# Substitutions in a nanobody against Dermatophagoides farinae adrenodoxin

The target is adrenodoxin from Dermatophagoides farinae: MNNDNNGQIRQVKLASDKNKQKPKPNLKVTFELDDGRELIGKACDGDTLLDVVLNNELDLDGFGACEGTLACSTCHLVFKQNDFDRIPNKITDEEMDMLDLAYGLTETSRLGCQIYMTKEFDGLRVKVPPAVNDVRLR

The starting nanobody, numbered sequentially rather than by an antibody scheme: QVQLQESGGGLVQPGGSLRLSCAASGSIASLNSVGWYRQPPGKQREWVATIFNNGVKMYADSVKGRFAISRDNAKNTVYLQMNDLKPEDTAVYYCNARLFLTKSWGQGTQVTVSS

Here is the predicted structure of the unmutated complex.
Amino acid sequence: MNNDNNGQIRQVKLASDKNKQKPKPNLKVTFELDDGRELIGKACDGDTLLDVVLNNELDLDGFGACEGTLACSTCHLVFKQNDFDRIPNKITDEEMDMLDLAYGLTETSRLGCQIYMTKEFDGLRVKVPPAVNDVRLR
Amino acid sequence: QVQLQESGGGLVQPGGSLRLSCAASGSIASLNSVGWYRQPPGKQREWVATIFNNGVKMYADSVKGRFAISRDNAKNTVYLQMNDLKPEDTAVYYCNARLFLTKSWGQGTQVTVSS
């Protein structure tokens, strides 16, 4: 209900998106490297796993070379089966085309630029393939 | 380009099984992947299953546990074993081969699941 003295209708104005500050990143994801190192990134709801790597400046050389445009497979990540099964968005033909080019493909592989962090994935752990290679790039 | 021919479709009762075959004109061992797609009546084509060159298999959620993709390199043939079929599995099933972003499609085989 807006209580404006000038209004004929007393309605509360809906909060605009401009009044909402972006929340601080509060979701956690761990990127496990094949050498035993772990890289931890913080995410907002709706960030892709590529966004997490970029926004946290994680030391993953060559990761996401196409910047999420589905023109490479360098954001290839390997999931635990339970986490893979919970990913809500389906693999598209465009993602499948790029997965065909990924080195070290597994049954639980996805491209990180296509996987969105949600509260359900807080604490997610993913494996980074030993080399983020695309068979066309080297 | 490899040429693909699907077979094995037909009319089946709910709960039944069919095995689809996709025969290739050349070596399937040299392809990046071979997959199955389906087009239900009045809907867009949707992905079903893929077998990759290294033997990895992926399935759409709607068919996991009921469908199994396999290949026989000696016969240059990929199979889709479909068990516990449901009316929503009714579709034209297409075989698809991928090699370095080049896609080849078969002409399709009709699967109808009806009482």
């Amino acid at each position: 209900m807006n209580n404006d003295n000038n209004g004929q209708i007393r309605q509360v104005k809906l909060a605009s998106d401009k009044n909402k500050q972006k929340p601080k990143p509060n979701l956690k994801v761990t990127f496990e490297l094949d050498d035993g190192r772990e890289l931890i990134g913080k995410a907002c709801d709706g960030d892709t796993l590529l966004d997490v790597v970029l926004n946290n400046e994680l030391d993953l050389d060559g990761f996401g070379a196409c910047e999420g445009t589905l023109a490479c497979s360098t954001c290839h990540l390997v999931f635990k089966q339970n986490d893979f099964d919970r990913i809500p968005n389906k693999i598209t033909d465009e993602e499948m085309d790029m997965l065909d080019l990924a080195y070290g493909l597994t049954e639980t592989s996805r491209l990180g630029c296509q996987i969105y962090m949600t509260k359900e994935f807080d604490g997610l752990r993913v494996k980074v393939p030993p080399a983020v290679n695309d068979v066309r790039l080297r | 380009q490899v040429q693909l021919q699907e077979s094995g479709g037909g009319l089946v009762q709910p709960g039944g099984s069919l095995r689809l075959s996709c025969a290739a004109s050349g070596s399937i061992a040299s392809l990046n992947s071979v997959g199955w797609y389906r087009q239900p009546p009045g809907k867009q084509r949707e992905w079903v299953a893929t077998i990759f060159n290294n033997g990895v298999k992926m399935y759409a959620d709607s068919v996991k546990g009921r469908f199994a993709i396999s290949r026989d390199n000696a016969k240059n043939t990929v199979y889709l074993q479909m068990n516990d079929l449901k009316p929503e599995d009714t579709a034209v099933y297409y075989c698809n081969a991928r090699l370095f972003l080049t896609k080849s499609w078969g002409q399709g085989t009709q699967v109808t699941v009806s009482s």

All structures and outcomes here are computed predictions, not laboratory measurements.

## Step 1: K57E

Binder Lys57, in CDR2, only grazes target Glu107. What happens when glutamate reverses its charge?

Result: Predicted binding is greatly reduced, and the starting design remains the reference, the design each step builds on. The variant cannot be placed reliably, perhaps because the new negative charge is repelled near Glu107.

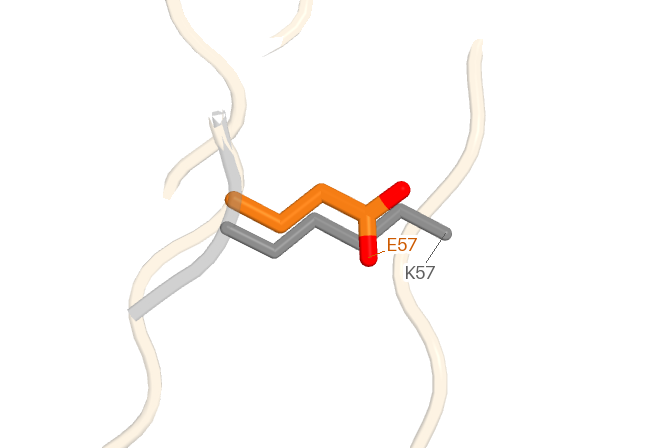
K57E, with the old side chain gray and the new one orange; target residues, blue in other close-ups, are too distant to draw. These views use one predicted model apiece and draw its polar contacts as dashes; the description keeps to bonds found in a majority of the models.

## Step 2: N32K+F52R

Binder Asn32, in CDR1, rests against target Asp100, while Phe52, in CDR2, meets target Met96, Asp100 and Leu105. How do positive charges fare here?

Result: The pair is predicted to diminish binding sharply and is dropped. No dependable pose emerges. Arginine may suit the nonpolar Met96 and Leu105 poorly, but neither substitution is tested alone.

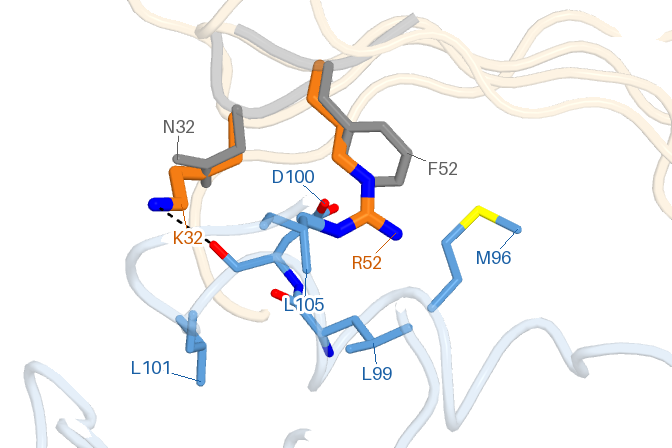
N32K+F52R with target Met96, Leu99, Asp100, Leu101 and Leu105.

## Step 3: L101K

In CDR3, binder Leu101 lies against target Asp97 and Met98. What does lysine do in its place?

Result: Predicted binding is improved, and L101K joins the reference. Lys101 touches Met98 but forms no salt bridge. Its carbon chain may stand in for leucine while its charge complements the acidic surroundings.

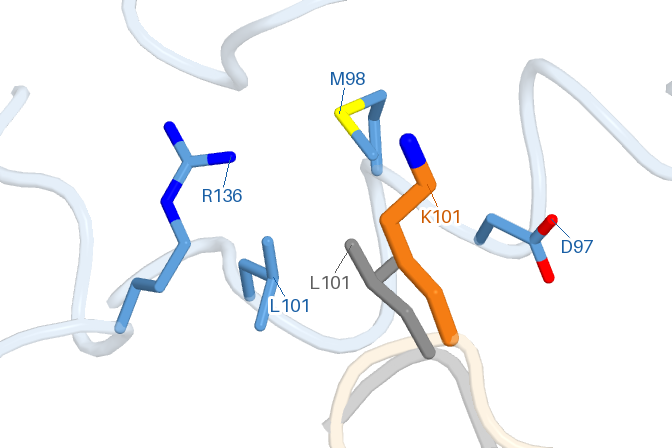
L101K with target Asp97, Met98, Leu101 and Arg136.

## Step 4: N53S

Binder Asn53, in CDR2, has no lasting contact with the target. Does a smaller serine matter?

Result: Predicted binding is essentially unchanged, so Asn53 stays. Serine finds no steady partner either, which probably explains the tolerance, although binder Phe52 loses touch with target Met96.

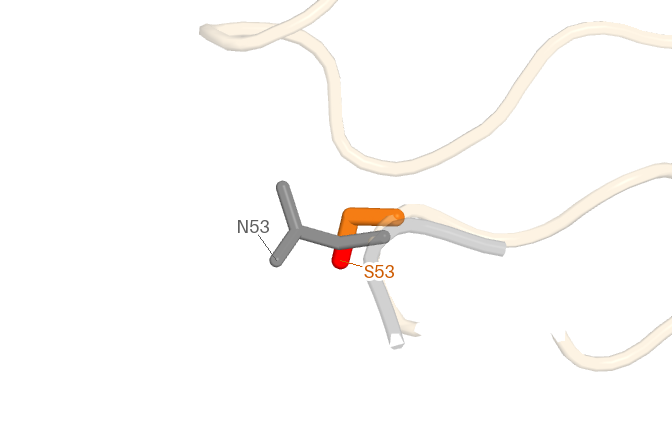
N53S, with no target residue near enough to draw.

## Step 5: R98K

Binder Arg98, in CDR3, hydrogen-bonds to the target's Asp93 backbone, leans on Met96 and Asp100, and forms a salt bridge with Asp97. What if lysine supplies the charge?

Result: This is expected to hurt binding badly, and Arg98 stays. Lysine keeps only the Asp97 salt bridge, suggesting that arginine's reach and flat, hydrogen-bonding guanidinium group matter beyond charge.

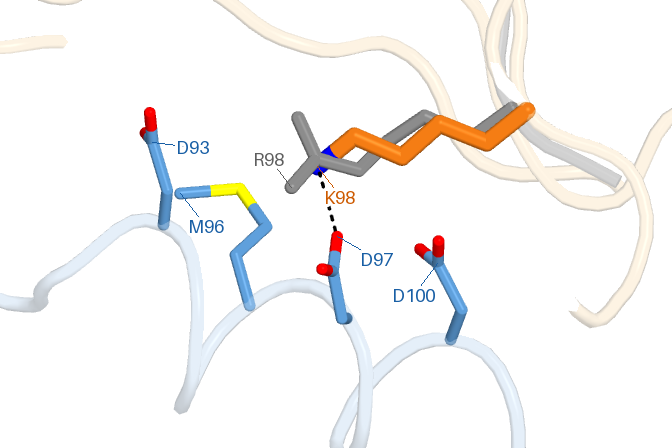
R98K with target Asp93, Met96, Asp97 and Asp100.

## Step 6: K57R+T102A

Binder Lys57 brushes target Glu107, and Thr102, in CDR3, has no steady target partner. What comes of arginine and alanine at these positions?

Result: Together they are predicted to boost binding, and both enter the reference. Arg57 still only brushes Glu107, and Ala102 makes no lasting contact. The contacts do not explain the gain, and neither substitution can be credited alone.

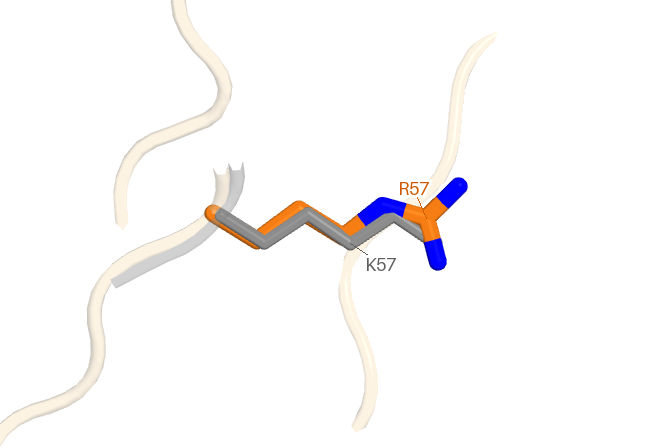
K57R, with no target residue near enough to draw.

## Step 7: T50L+F52W

In CDR2, binder Thr50 touches target Met96, while binder Phe52 now covers target Met96, Leu99, Asp100 and Leu105. What happens when both grow?

Result: Predicted binding is about the same, and the reference stands. Leu50 touches Met96. Trp52 meets Asp100 and Leu105 and hydrogen-bonds to Asp100, but gives up Met96 and Leu99. Binder Trp47 and Met58 reach target Ile91 and Phe84, respectively, so gains may offset losses.

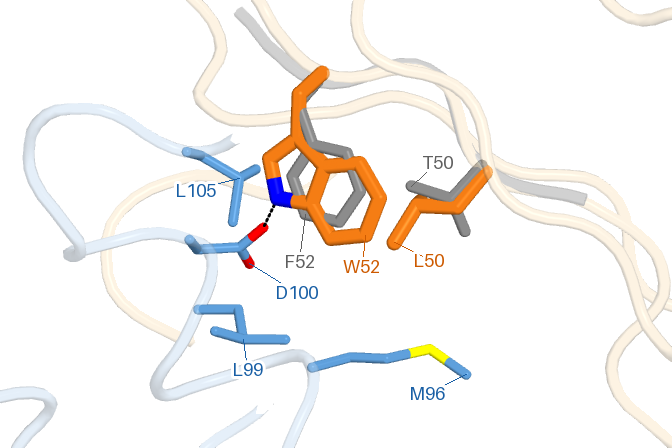
T50L+F52W with target Met96, Leu99, Asp100 and Leu105.

## Step 8: F52L

Binder Phe52 spreads its ring over that same largely nonpolar patch. How does leucine, hydrophobic but smaller, compare?

Result: Predicted binding is sharply reduced, so Phe52 stays. Leu52 keeps target Asp100 and Leu105 but misses Met96 and Leu99, and binder Arg98 and Lys101 also shed contacts. Leucine probably covers too little of the patch.

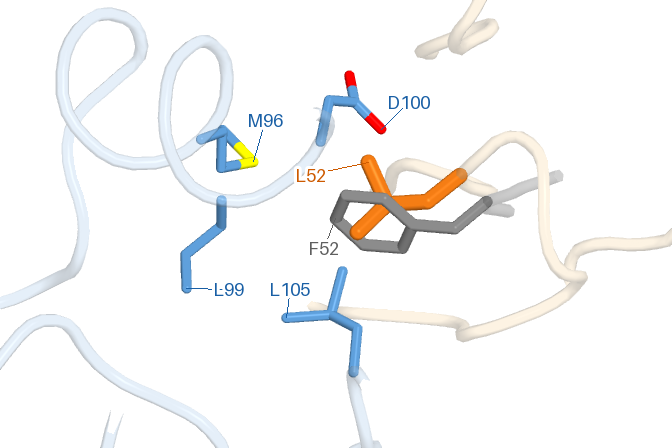
F52L with target Met96, Leu99, Asp100 and Leu105.

## Step 9: F100Q

Binder Phe100, in CDR3, sits against target Leu101 and Arg136. What is the effect of a polar glutamine?

Result: The substitution is predicted to diminish binding greatly and is discarded. Gln100 scarcely reaches target Leu101, and binder Phe52 loses target Leu99. The broad ring likely offers a packing surface that glutamine lacks.

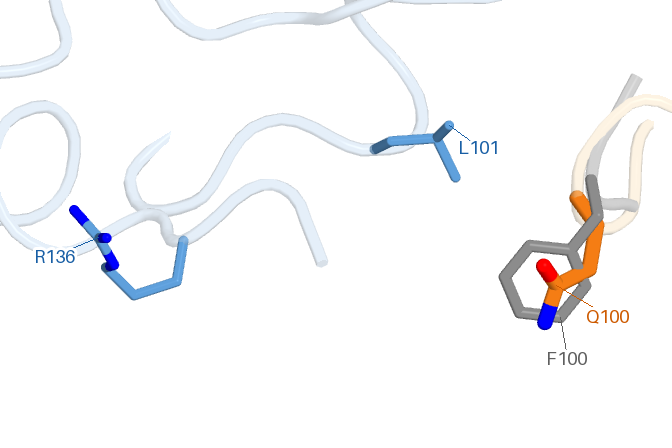
F100Q with target Leu101 and Arg136.

## Step 10: R98G

Binder Arg98 now forms salt bridges with target Asp97 and Asp100, besides contacting Asp93 and Met96. What follows when glycine removes the side chain?

Result: Predicted binding is far weaker, and Arg98 is kept. The variant has no trustworthy pose. Together with R98K, this suggests that arginine anchors the binder to the acidic helix.

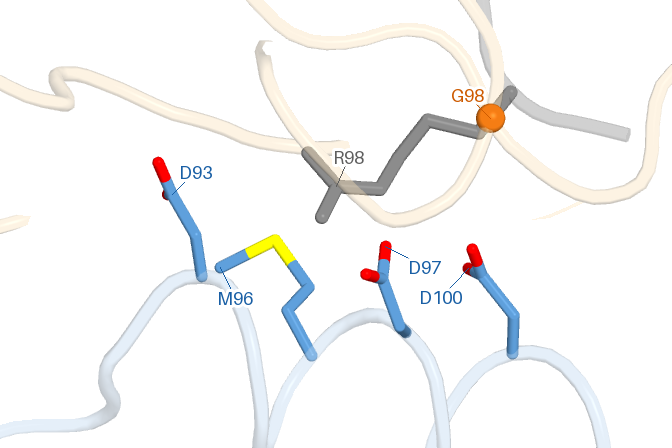
R98G laid onto the earlier design's pose, with target Asp93, Met96, Asp97 and Asp100.

## Step 11: F52Y

Binder Phe52 contacts target Met96, Leu99, Asp100 and Leu105. What difference does tyrosine's extra hydroxyl make?

Result: It is expected to hurt binding severely and is not adopted. Like leucine, Tyr52 holds only Asp100 and Leu105, and binder Thr50 and Arg98 lose target Met96 too. The polar hydroxyl may keep the ring from settling into the patch.

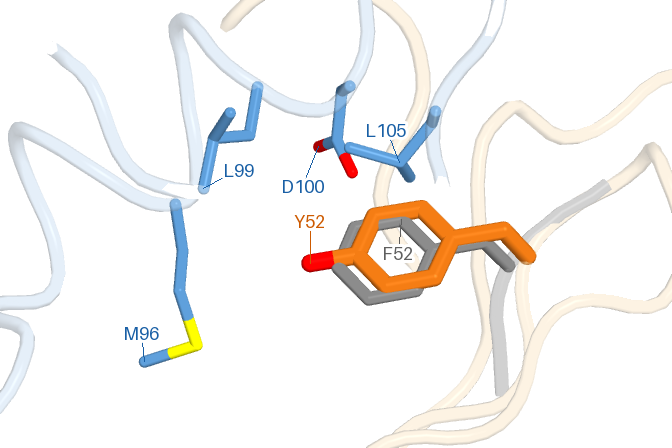
F52Y with target Met96, Leu99, Asp100 and Leu105.

## Step 12: S33R

Binder Ser33, in CDR1, hydrogen-bonds to target Asp100. How does a long, charged arginine fare there?

Result: S33R is expected to help binding and joins the reference. Arg33 forms salt bridges with target Asp97 and Asp100, lies along them and Met96, and hydrogen-bonds to the Asp93 and Met96 backbone. Binder Trp47 gains target Ile91. This hold on the acidic helix apparently outweighs contacts lost by binder Arg98 and Lys101.

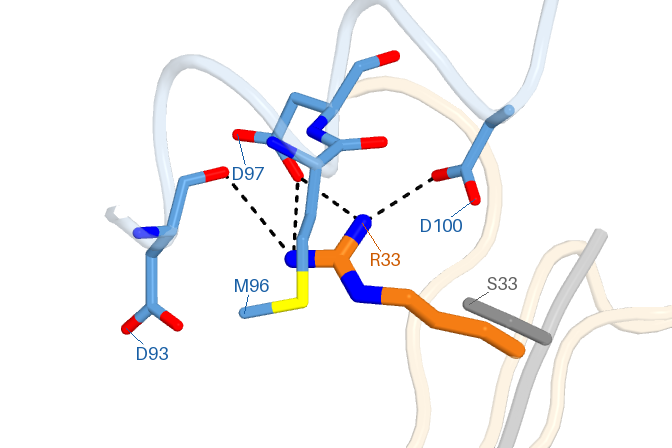
S33R with target Asp93, Met96, Asp97 and Asp100.

## Step 13: V56L

Binder Val56, in CDR2, nestles against the target loop of Leu105, Thr106 and Glu107. What does leucine's additional carbon do?

Result: Predicted binding is greatly reduced, so Val56 stays. Leu56 touches the same residues, but backbone hydrogen bonds to target Leu105 (from binder Asn54) and Met96 (from binder Arg33) disappear, although Arg33 gains a salt bridge with target Asp93. The extra bulk may disturb a close fit.

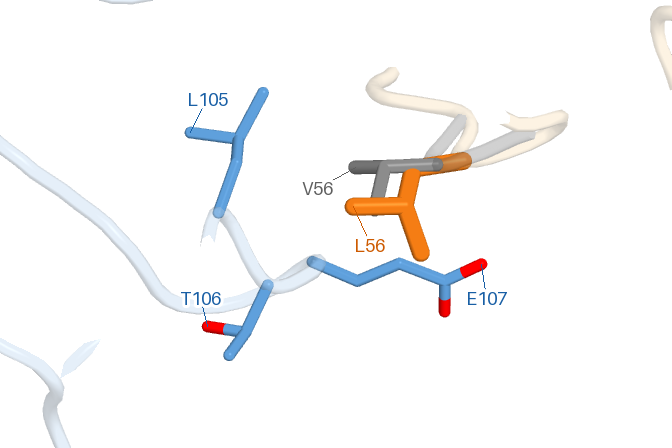
V56L with target Leu105, Thr106 and Glu107.

## Step 14: N54W

Binder Asn54, in CDR2, hydrogen-bonds to the backbone of target Leu105. What if a large tryptophan replaces it?

Result: This is predicted to diminish binding, and Asn54 stays. Trp54 rests on target Tyr103, and binder Arg57 gains a backbone hydrogen bond to target Glu107. These seemingly fail to repay the lost bond to Leu105.

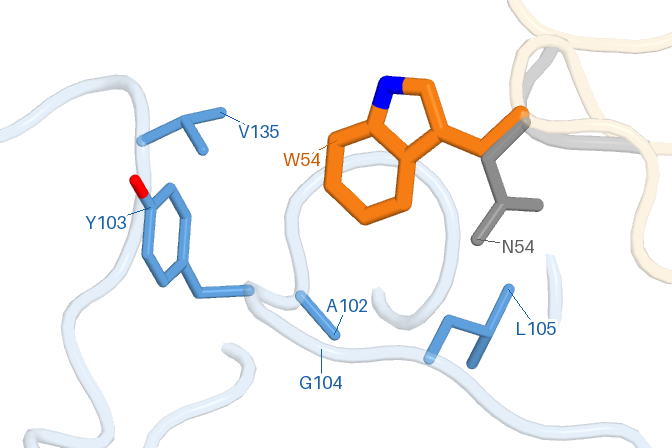
N54W with target Ala102, Tyr103, Gly104, Leu105 and Val135.

## Step 15: V56N

Binder Val56 offers a nonpolar surface to target Leu105, Thr106 and Glu107. How does asparagine, similar in size but polar, compare?

Result: Predicted binding is much reduced, and the reference holds. Asn56 hydrogen-bonds to the Leu105 backbone and touches Thr106 and Glu107, but the binder shifts and its Arg33 loses the hydrogen bond to target Met96. With V56L, this suggests a preference for a compact, nonpolar side chain.

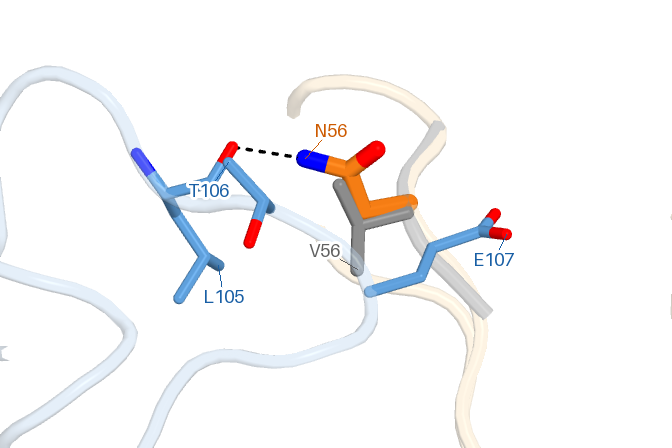
V56N with target Leu105, Thr106 and Glu107.

## Step 16: R33V

Binder Arg33 engages target Asp93, Met96, Asp97 and Asp100. What happens with a short, hydrophobic valine?

Result: The change is expected to hurt binding greatly, and Arg33 stays. Val33 touches only Asp100, which binder Asn32 no longer contacts. New contacts from binder Asn53, Met58 and Lys103 apparently cannot replace arginine's salt bridges and hydrogen bonds.

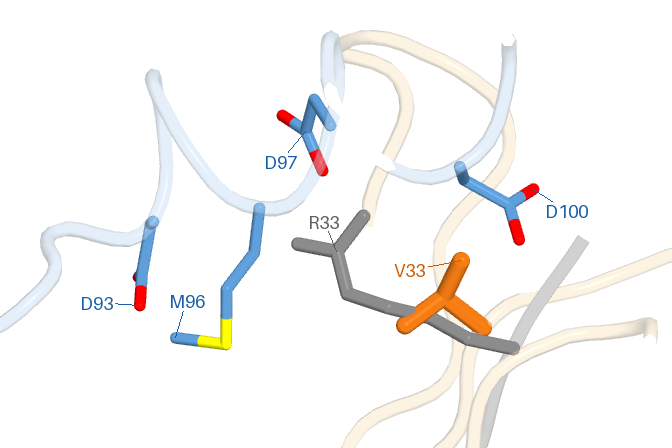
R33V with target Asp93, Met96, Asp97 and Asp100.

## The final design: S33R+K57R+L101K+T102A

The best design is the reference from step 12: QVQLQESGGGLVQPGGSLRLSCAASGSIASLNRVGWYRQPPGKQREWVATIFNNGVRMYADSVKGRFAISRDNAKNTVYLQMNDLKPEDTAVYYCNARLFKAKSWGQGTQVTVSS

Its predicted binding is greatly improved over the start, and its interface is modelled with confidence.

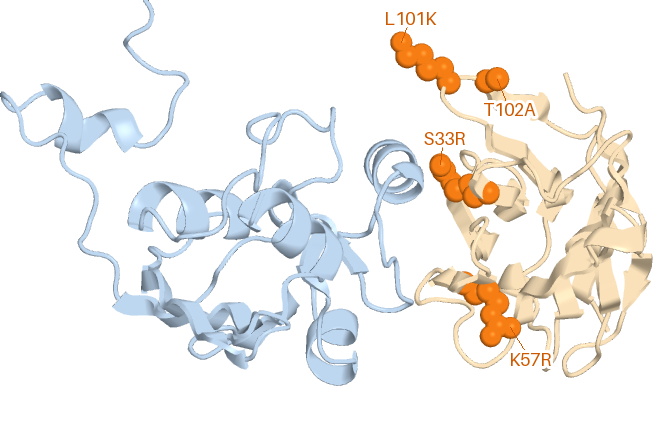
The final complex, with the target pale blue, the binder pale orange and the side chains that differ from the start as orange spheres.

## What this target wants from a binder

The predictions favor arginine at binder positions 33 and 98, facing the target's acidic Asp93, Asp97 and Asp100. Lysine is a poor substitute at 98, though it is favored over leucine at binder position 101. Binder Arg57 and Ala102 are supported only as a pair.

They also favor closely fitted packing: binder Phe52 on target Met96, Leu99 and Leu105, binder Phe100 by target Leu101 and Arg136, and compact binder Val56 on the Leu105 loop, whose backbone binder Asn54 hydrogen-bonds. Framework residues Tyr37, Trp47, Asp61 and Lys64 also contact the target, but no step tests them.

The predictions argue against negative charge at binder position 57, small side chains at 33 or 98, leucine or tyrosine at 52, glutamine at 100, tryptophan at 54, and added bulk or polarity at 56. Even on this acidic surface, N32K+F52R suggests that positive charge helps only where it fits.